The surface we are looking at lies on acylphosphatase, where a helix runs alongside the edge of a beta sheet. It is rich in acidic side chains, with a few valines and a histidine among them. Our binder is a nanobody of 115 residues.

The target sequence: MSDRTRAHVYVTGRVQGVFFRATTRDTAREEGADGWVKNLDDGRVEAVFEGPSAVVEAMVEFCHEGSPQARVEDVEVTEEDPEGIEGFEIRR

The starting nanobody: QVQLVESGGALVQPGGSLRLSCAASGFDVSEYYMRWYRQAPGKEREWVAGMIGRRSLTSYEDSVKGRFTISRDDARNTVYLQMNSLKPEDTAVYYCNVYLEGNYWGQGTQVTVSS

Structure prediction before any mutation:
């Protein structure tokens, strides 16, 4: 029925305080991904991306690079059933 | 026990092709984010490609996009990396990787691209 998919992502490295979340949101809006991104207390970044498979693939690729000042050491990805999120926002 | 065993590395000429295999045991490759990394002499290990989920979502590092293809055979519990249009800068040890409760790595397989 739908080409919609959902990826739940955790990013490890120097990824907080380097504009990672803002860059993720801007990139998601450019690609057309729905979802959210937030900082975790343990220093990781957590994100969810929903959309067409190609859009979600682009966002997972972005996470391996991150923002210009970021240094990404690991990216964990889990496929989940879509929840119907609309829009992309930074969460706390 | 979780194990990853890479194979298929070889010496090839520039422009050549290789297919690497990663035979997995102890978990189902279709359920986890399977990745290929590589490490050239004197460099840090770098991510090359990844594949996740039953939809087989794929992602690639920029320098390999369009030349490398990650795929899998669920019946054999094996992940592949098809490498085309190989260049000298692709010379590295290639590792298969999965994160479960921690990172698991194979032993690596050497790919050398040289005239």
């Amino acid at each position: 029925m739908s080409d919609r998919t959902r990826a739940h992502v955790y990013v490890t490295g120097r990824v907080q305080g380097v504009f990672f979340r803002a860059t993720t949101r801007d990139t998601a809006r450019e690609e057309g991904a729905d979802g959210w991104v937030k900082n975790l207390d343990d220093g990781r970044v957590e994100a969810v991306f929903e959309g067409p498979s190609a859009v979600v693939e682009a966002m997972v690729e972005f996470c391996h690079e991150g923002s210009p000042q970021a240094r990404v050491e690991d990216v964990e990805v889990t496929e989940e059933d879509p929840e119907g999120i609309e829009g992309f926002e930074i969460r706390r | 026990q979780v194990q990853l065993v890479e194979s298929g590395g070889a010496l090839v000429q520039p422009g050549g092709s290789l297919r690497l295999s990663c035979a997995a045991s102890g978990f189902d490759v279709s359920e986890y984010y399977m990745r290929w990394y590589r490490q050239a002499p004197g460099k840090e290990r770098e991510w090359v490609a990844g594949m996740i989920g039953r939809r087989s979502l794929t992602s690639y590092e920029d320098s390999v996009k369009g030349r490398f293809t990650i795929s899998r055979d669920d019946a054999r519990n094996t992940v592949y990396l098809q490498m085309n249009s190989l260049k000298p800068e692709d010379t590295a040890v290639y590792y298969c990787n999965v994160y479960l409760e921690g990172n698991y790595w194979g032993q690596g397989t050497q790919v050398t691209v040289s005239s």

Numbering runs sequentially along each chain, without an antibody scheme. All structures and binding changes here are computed predictions, and none is measured.

At the outset, the nanobody's CDR1 meets the target's H64 and the strand from D74 to V77. CDR2 spans helix and sheet, CDR3 reaches D74 and E76, and the framework rests near the target's E61. Each variant is compared with the parent, the best design so far. Swaps are always in the binder, and the residues they touch belong to the target.

## Positions 53 and 99

We begin with G to T at position 53 in CDR2, and Y to W at position 99 in CDR3. The glycine grazes E79, and the tyrosine rests against E76.

Predicted binding with these swaps worsens sharply. No reliable binding arrangement emerges. Both add bulk, so crowding is possible, but we cannot assign it to either.

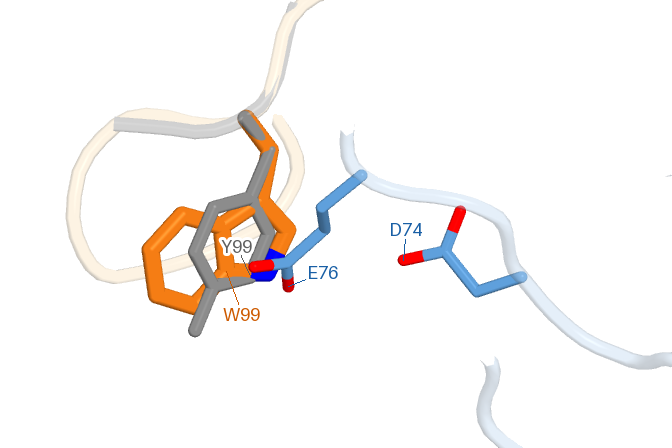
Y to W at position 99 beside the target's D74 and E76, with the old side chain gray, the new one orange and target residues blue. Here and below, any dashes link polar atoms that lie close in one sampled model; the text follows the consensus of the predictions, so the two can differ.

## Position 52

Now take I to V at position 52 in CDR2, where the isoleucine lies against V77 and T78.

The computed call is better, and this variant becomes the parent. Valine keeps the contact with V77 and lets go of T78. A shorter hydrophobic side chain may sit more comfortably against the strand, though the contacts alone don't explain the gain.

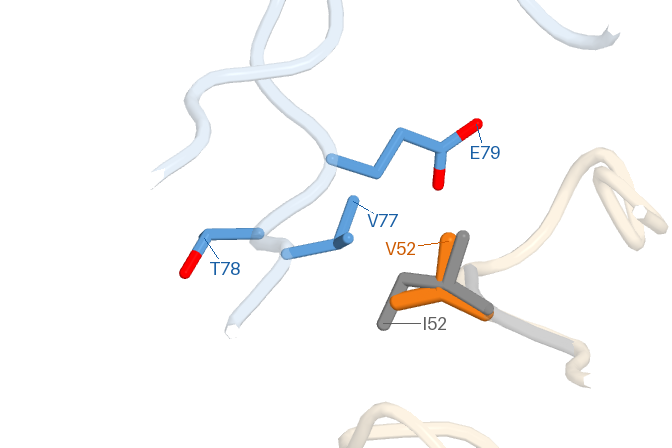
I to V at position 52, with the target's V77, T78 and E79.

## Positions 55 and 57

Here we have R to K at position 55 and L to R at position 57, both in CDR2. The arginine hydrogen-bonds to the backbone of R4 and, through its own backbone, to E79. The leucine nestles against T5, S53 and E57.

In this variant, the modelled bond with the target is far weaker than in the parent. Its placement is uncertain. Even on an acidic surface, a charge may be unwelcome where leucine packs, although the lysine could contribute too.

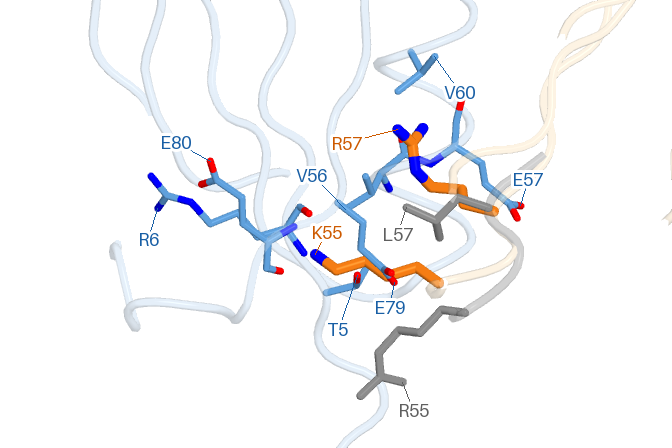
R to K at position 55 and L to R at position 57, overlaid on the parent's pose near the target's T5, E57 and E79.

## Positions 55 and 99

This variant has R to H at position 55 and Y to N at position 99. The arginine touches R4 and E79, and the tyrosine leans on E76.

With these swaps, we expect the parent to be outperformed as a binder, and both carry forward. H55 gives up R4 but packs against T5 and E79, adding a hydrogen bond to E79 beside the backbone one. N99 gains a hydrogen bond to E76. Compact donors plausibly suit these carboxylates, though the credit cannot be divided.

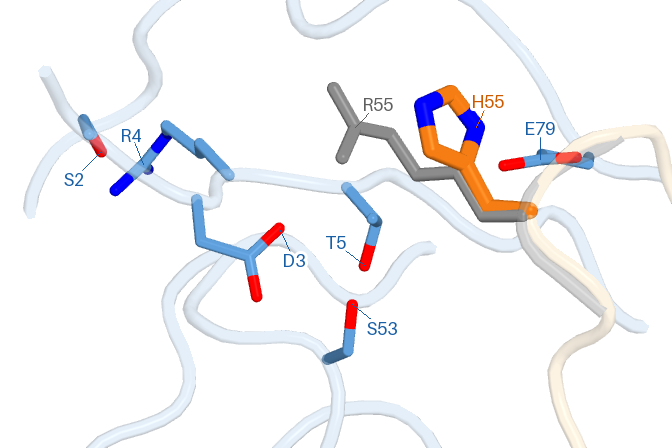
R to H at position 55, with the target's R4, T5 and E79.

## Positions 33 and 56

Consider Y to P at position 33 in CDR1, with S to P at position 56 in CDR2. The tyrosine hydrogen-bonds to H64 and covers H64, V75, E76 and V77, while the serine just brushes E57.

Following these swaps, the target is predicted to be bound far worse than by the parent. No dependable complex appears. A broad aromatic contact is removed, and either proline could also distort its loop.

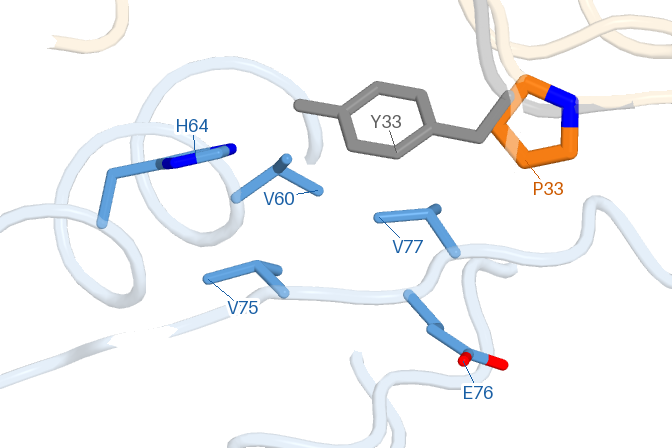
Y to P at position 33, overlaid on the parent's pose near the target's H64, V75, E76 and V77.

## Position 103

The swap is N to D at position 103 in CDR3, where the asparagine makes only glancing contact with D74.

Computed binding with the aspartate worsens. Its negative charge sits close to E76, and since the shape hardly changes, repulsion is the likely cause.

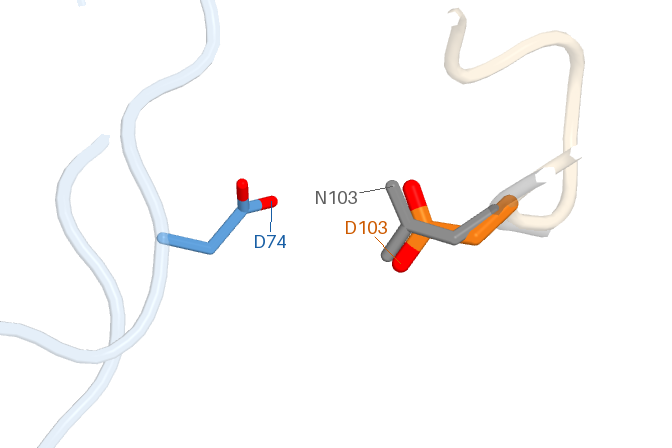
N to D at position 103, beside the target's D74.

## Position 57

Now we try L to S at position 57, whose leucine packs against T5, S53 and E57.

The predicted call is much worse. Serine scarcely reaches E57 and loses the other contacts. Because this swap stands alone, it suggests that filling the space between helix and sheet matters a great deal.

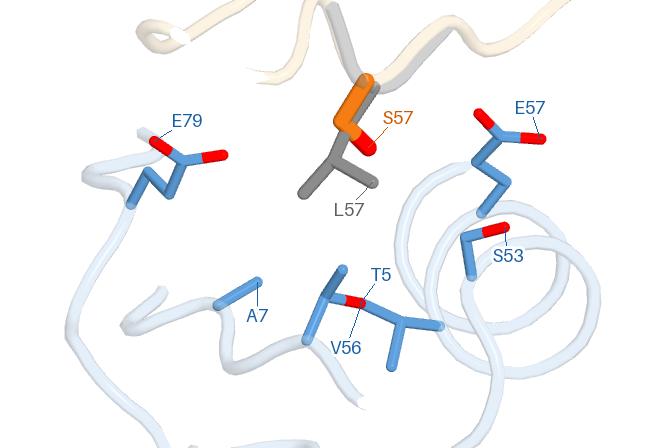
L to S at position 57, with the target's T5, S53 and E57.

## Positions 55 and 58

We pair H to Y at position 55 with T to S at position 58 in CDR2. The histidine touches T5 and E79, and the threonine touches E57. Each hydrogen-bonds to its glutamate through both backbone and side chain.

In this variant, the computed bond with the target is weaker than in the parent. The backbone bonds survive, but both side-chain bonds vanish, as does a salt bridge from the binder's E44 to R71. Any of these losses could contribute.

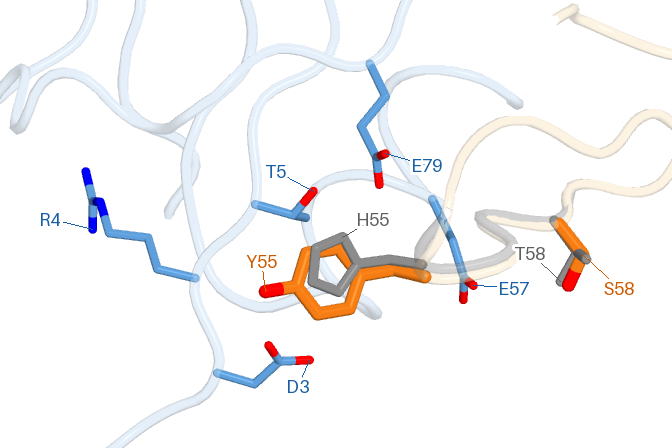
H to Y at position 55 and T to S at position 58, with the target's T5, E57 and E79.

## Positions 57 and 99

Take L to Q at position 57 and N to L at position 99. The leucine sits against T5, S53 and E57, and the asparagine hydrogen-bonds to E76.

If these swaps go ahead, the parent is expected to be the better binder by far. The variant finds no convincing position on the target. It puts a polar group at a packing site and a greasy one beside a carboxylate, and either mismatch may hurt.

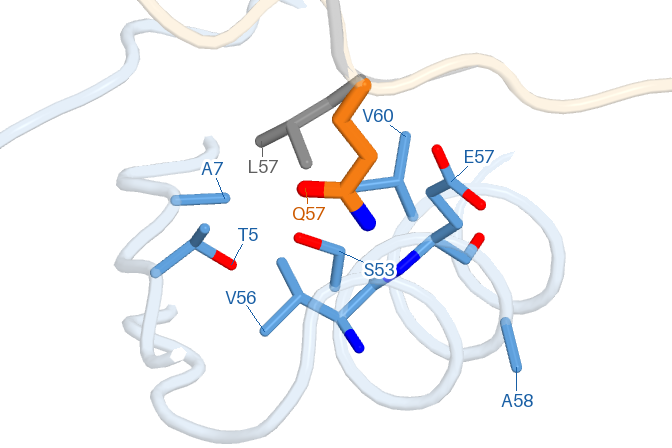
L to Q at position 57, overlaid on the parent's pose near the target's T5, S53, V56 and E57.

## Positions 35 and 99

Here it is R to Q at position 35 in CDR1, and N to Q at position 99. The arginine forms a salt bridge with D74 and a hydrogen bond to the backbone of V75. The asparagine bonds to E76.

Following these swaps, the target is modelled as bound worse than by the parent. Q35 only skims H64 and V75, Q99 touches E76 without a hydrogen bond, and the binder's Y33 slips off E76. Losing polar anchors along this acidic strand probably accounts for it.

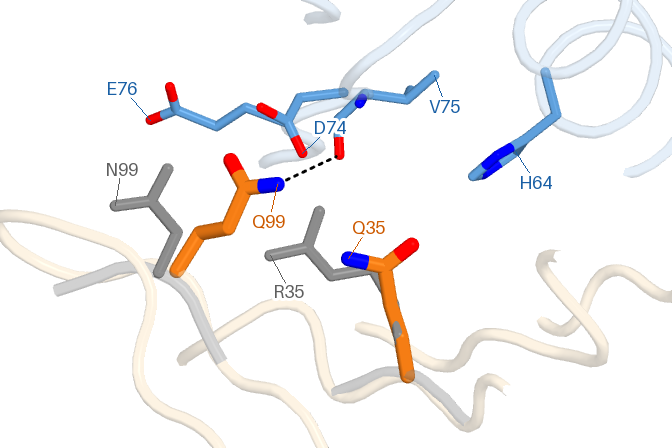
R to Q at position 35 and N to Q at position 99, with the target's H64, D74, V75 and E76.

## Positions 54 and 57

This variant combines R to Y at position 54 in CDR2 with L to M at position 57. The arginine's backbone bonds to E79, and the leucine contacts T5, S53 and E57.

Predicted binding with this pair worsens. Y54 keeps the backbone bond, while M57 trades T5 and S53 for A7, V56 and E79, retaining E57. Methionine may fit less well, or the lost positive charge may matter.

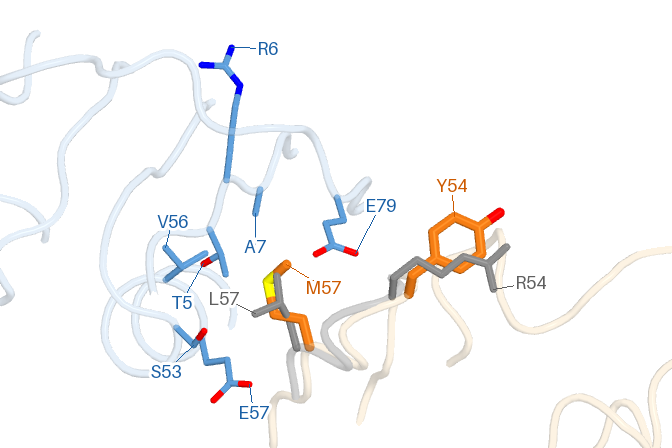
R to Y at position 54 and L to M at position 57, with the target's T5, A7, S53, V56, E57 and E79.

## Positions 53 and 103

We turn to G to L at position 53 and N to S at position 103. The old residues lightly touch E79 and D74, respectively.

The computed call is far worse. L53 still only grazes E79, S103 has no lasting contact, and the binder's V52 picks up E79. These small shifts don't explain so large a drop, though the loop may need glycine's flexibility.

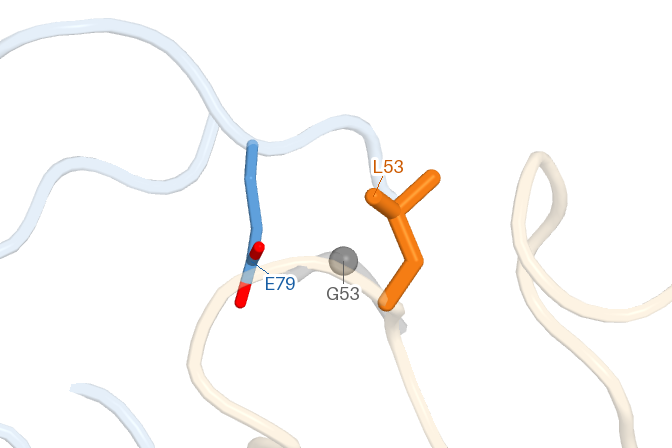
G to L at position 53, beside the target's E79.

## Positions 52 and 57

Now come V to Y at position 52 and L to K at position 57. The valine rests on V77, and the leucine on T5, S53 and E57.

In this variant, the predicted bond with the target is much weaker than in the parent. No trustworthy pose results. Tyrosine may overfill a spot where valine is preferred to isoleucine, and lysine brings charge to the leucine's packing site.

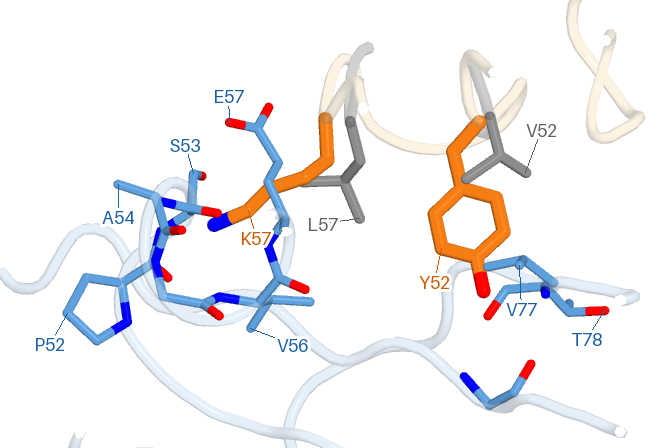
V to Y at position 52 and L to K at position 57, overlaid on the parent's pose near the target's S53, V56, E57 and V77.

## Position 57 again

This time the swap is L to F at position 57, replacing the side chain that meets T5, S53 and E57.

With phenylalanine, the parent is predicted to remain the better binder. The ring contacts A7, V56 and E57 but leaves T5 and S53. The binder also loses the salt bridge from E44 to R71 and a hydrogen bond from S59 to the backbone of E57. Shape seems to count here as well as hydrophobicity.

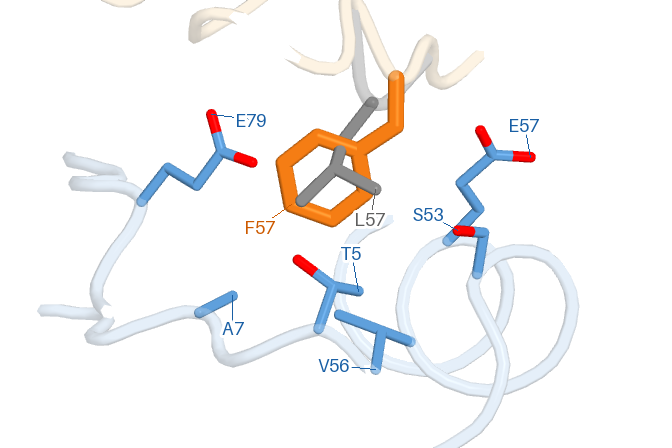
L to F at position 57, with the target's T5, A7, S53, V56 and E57.

## Position 33

Consider Y to I at position 33. The tyrosine bonds to H64 and spreads over V75, E76 and V77.

Following this swap, we expect the target to be bound far worse than by the parent. The variant cannot be placed with confidence. Isoleucine has neither the flat ring nor the hydroxyl, so a hydrophobic side chain alone appears insufficient.

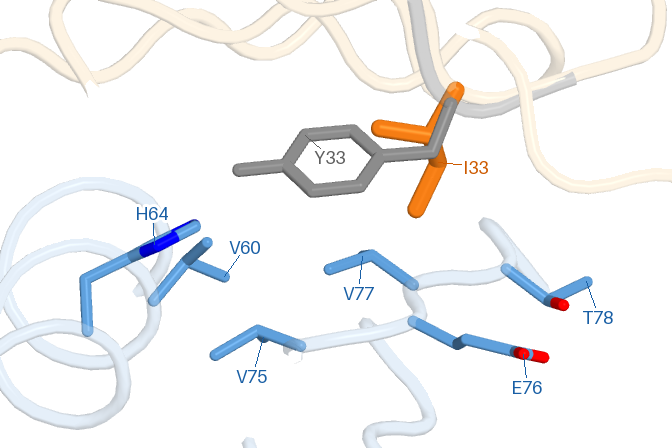
Y to I at position 33, overlaid on the parent's pose near the target's H64, V75, E76 and V77.

## Positions 33 and 58

Here we have Y to L at position 33 and T to G at position 58. The tyrosine links H64 with the strand from V75 to V77, and the threonine hydrogen-bonds to E57.

Modelled binding with these swaps worsens greatly. No clear arrangement emerges. Given the isoleucine result, losing the tyrosine could be enough, though glycine may also loosen CDR2.

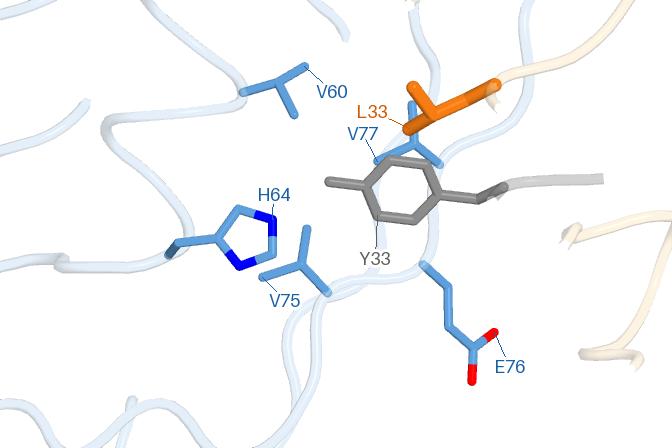
Y to L at position 33, with the target's H64, V75, E76 and V77.

## Positions 58 and 103

Take T to Y at position 58 and N to H at position 103. The threonine bonds to E57 through backbone and side chain, and the asparagine just brushes D74.

The predicted call is better, and this variant becomes the parent. Y58 keeps the backbone bond and packs against E57, while H103 hydrogen-bonds to D74. The binder's L57 adds V56, although its S59 loses the bond to E57's backbone. The added packing and the bond to D74 may both help, but neither swap is tested alone.

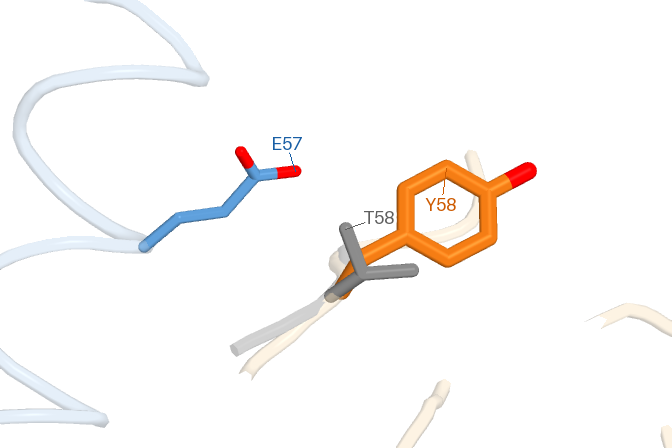
T to Y at position 58, beside the target's E57.

## Positions 33 and 54

This variant has Y to G at position 33 and R to N at position 54. The tyrosine holds H64 and covers V75 to V77. The arginine bonds to E79 through its backbone and now forms a salt bridge with D81.

Here the computed bond with the target is far weaker than in the parent. Its position on the target is unresolved. Removing the ring is the likely cause, perhaps compounded by the missing charge.

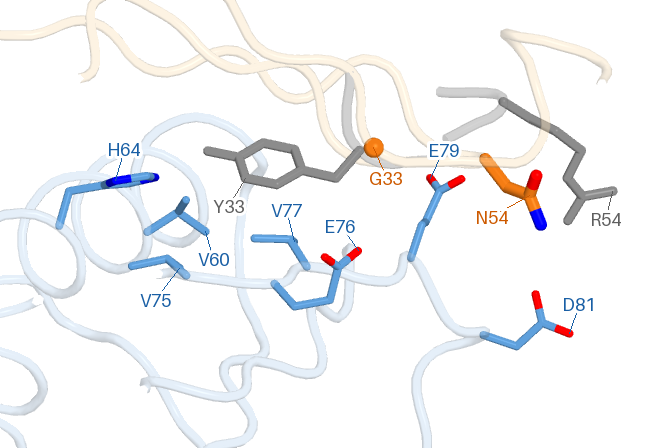
Y to G at position 33 and R to N at position 54, overlaid on the parent's pose near the target's H64, V75, V77, E79 and D81.

## Positions 35 and 53

We pair R to L at position 35 with G to P at position 53. The arginine forms salt bridges with D74 and E76 and bonds to the backbone of V75. The glycine grazes E79.

If these swaps go ahead, the parent is predicted to be much the better binder. L35 only skims H64, and P53 stays marginal at E79. The binder's N99 moves its hydrogen bond from E76 to D74, while its W47 and H103 gain packing against E61 and D74, respectively. That probably cannot replace the salt bridges, and proline may also strain the loop.

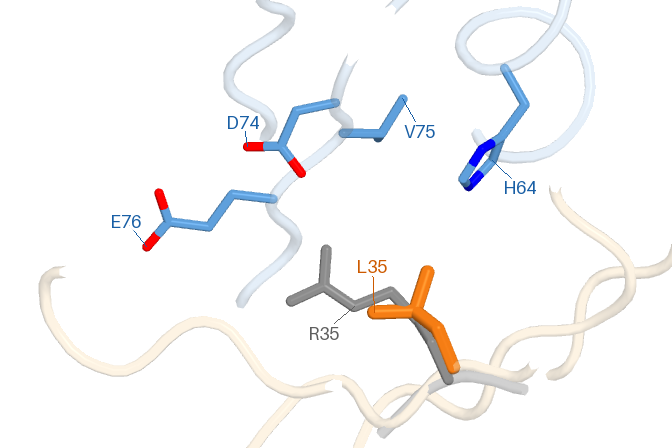
R to L at position 35, with the target's H64, D74, V75 and E76.

## What this surface asks for

The best design overall comes from the variant at positions 58 and 103. It carries V52, H55, Y58, N99 and H103, and is predicted to bind far better than the starting nanobody, with a confidently modelled interface.

Its sequence: QVQLVESGGALVQPGGSLRLSCAASGFDVSEYYMRWYRQAPGKEREWVAGMVGRHSLYSYEDSVKGRFTISRDDARNTVYLQMNSLKPEDTAVYYCNVNLEGHYWGQGTQVTVSS

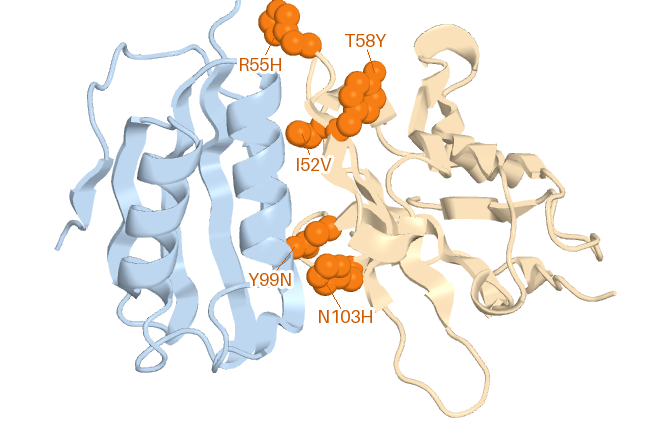
The whole final complex, with the target pale blue, the binder pale orange and side chains that differ from the start as orange spheres.

The predictions favor three packing residues in the binder: tyrosine at 33, bridging the target's H64 and edge strand; leucine at 57, between helix and sheet; and a small valine at 52, against V77.

Around these, they favor positive charges and hydrogen-bond donors facing the target's acids. The binder's R35 pairs with D74 and E76, its R54 with D81, H55 with E79, N99 with E76 and H103 with D74. Its Y58 lies against E57. These preferences come from paired swaps, so their individual shares remain uncertain. The framework's contacts with the target's E61, H64 and R71 go untested.

The predictions argue against removing the tyrosine at 33, shrinking or enlarging the leucine at 57, and putting an acid at 103. More tentatively, they discourage charge at 57, bulk at 52, losing the arginine at 35 and replacing the glycine at 53.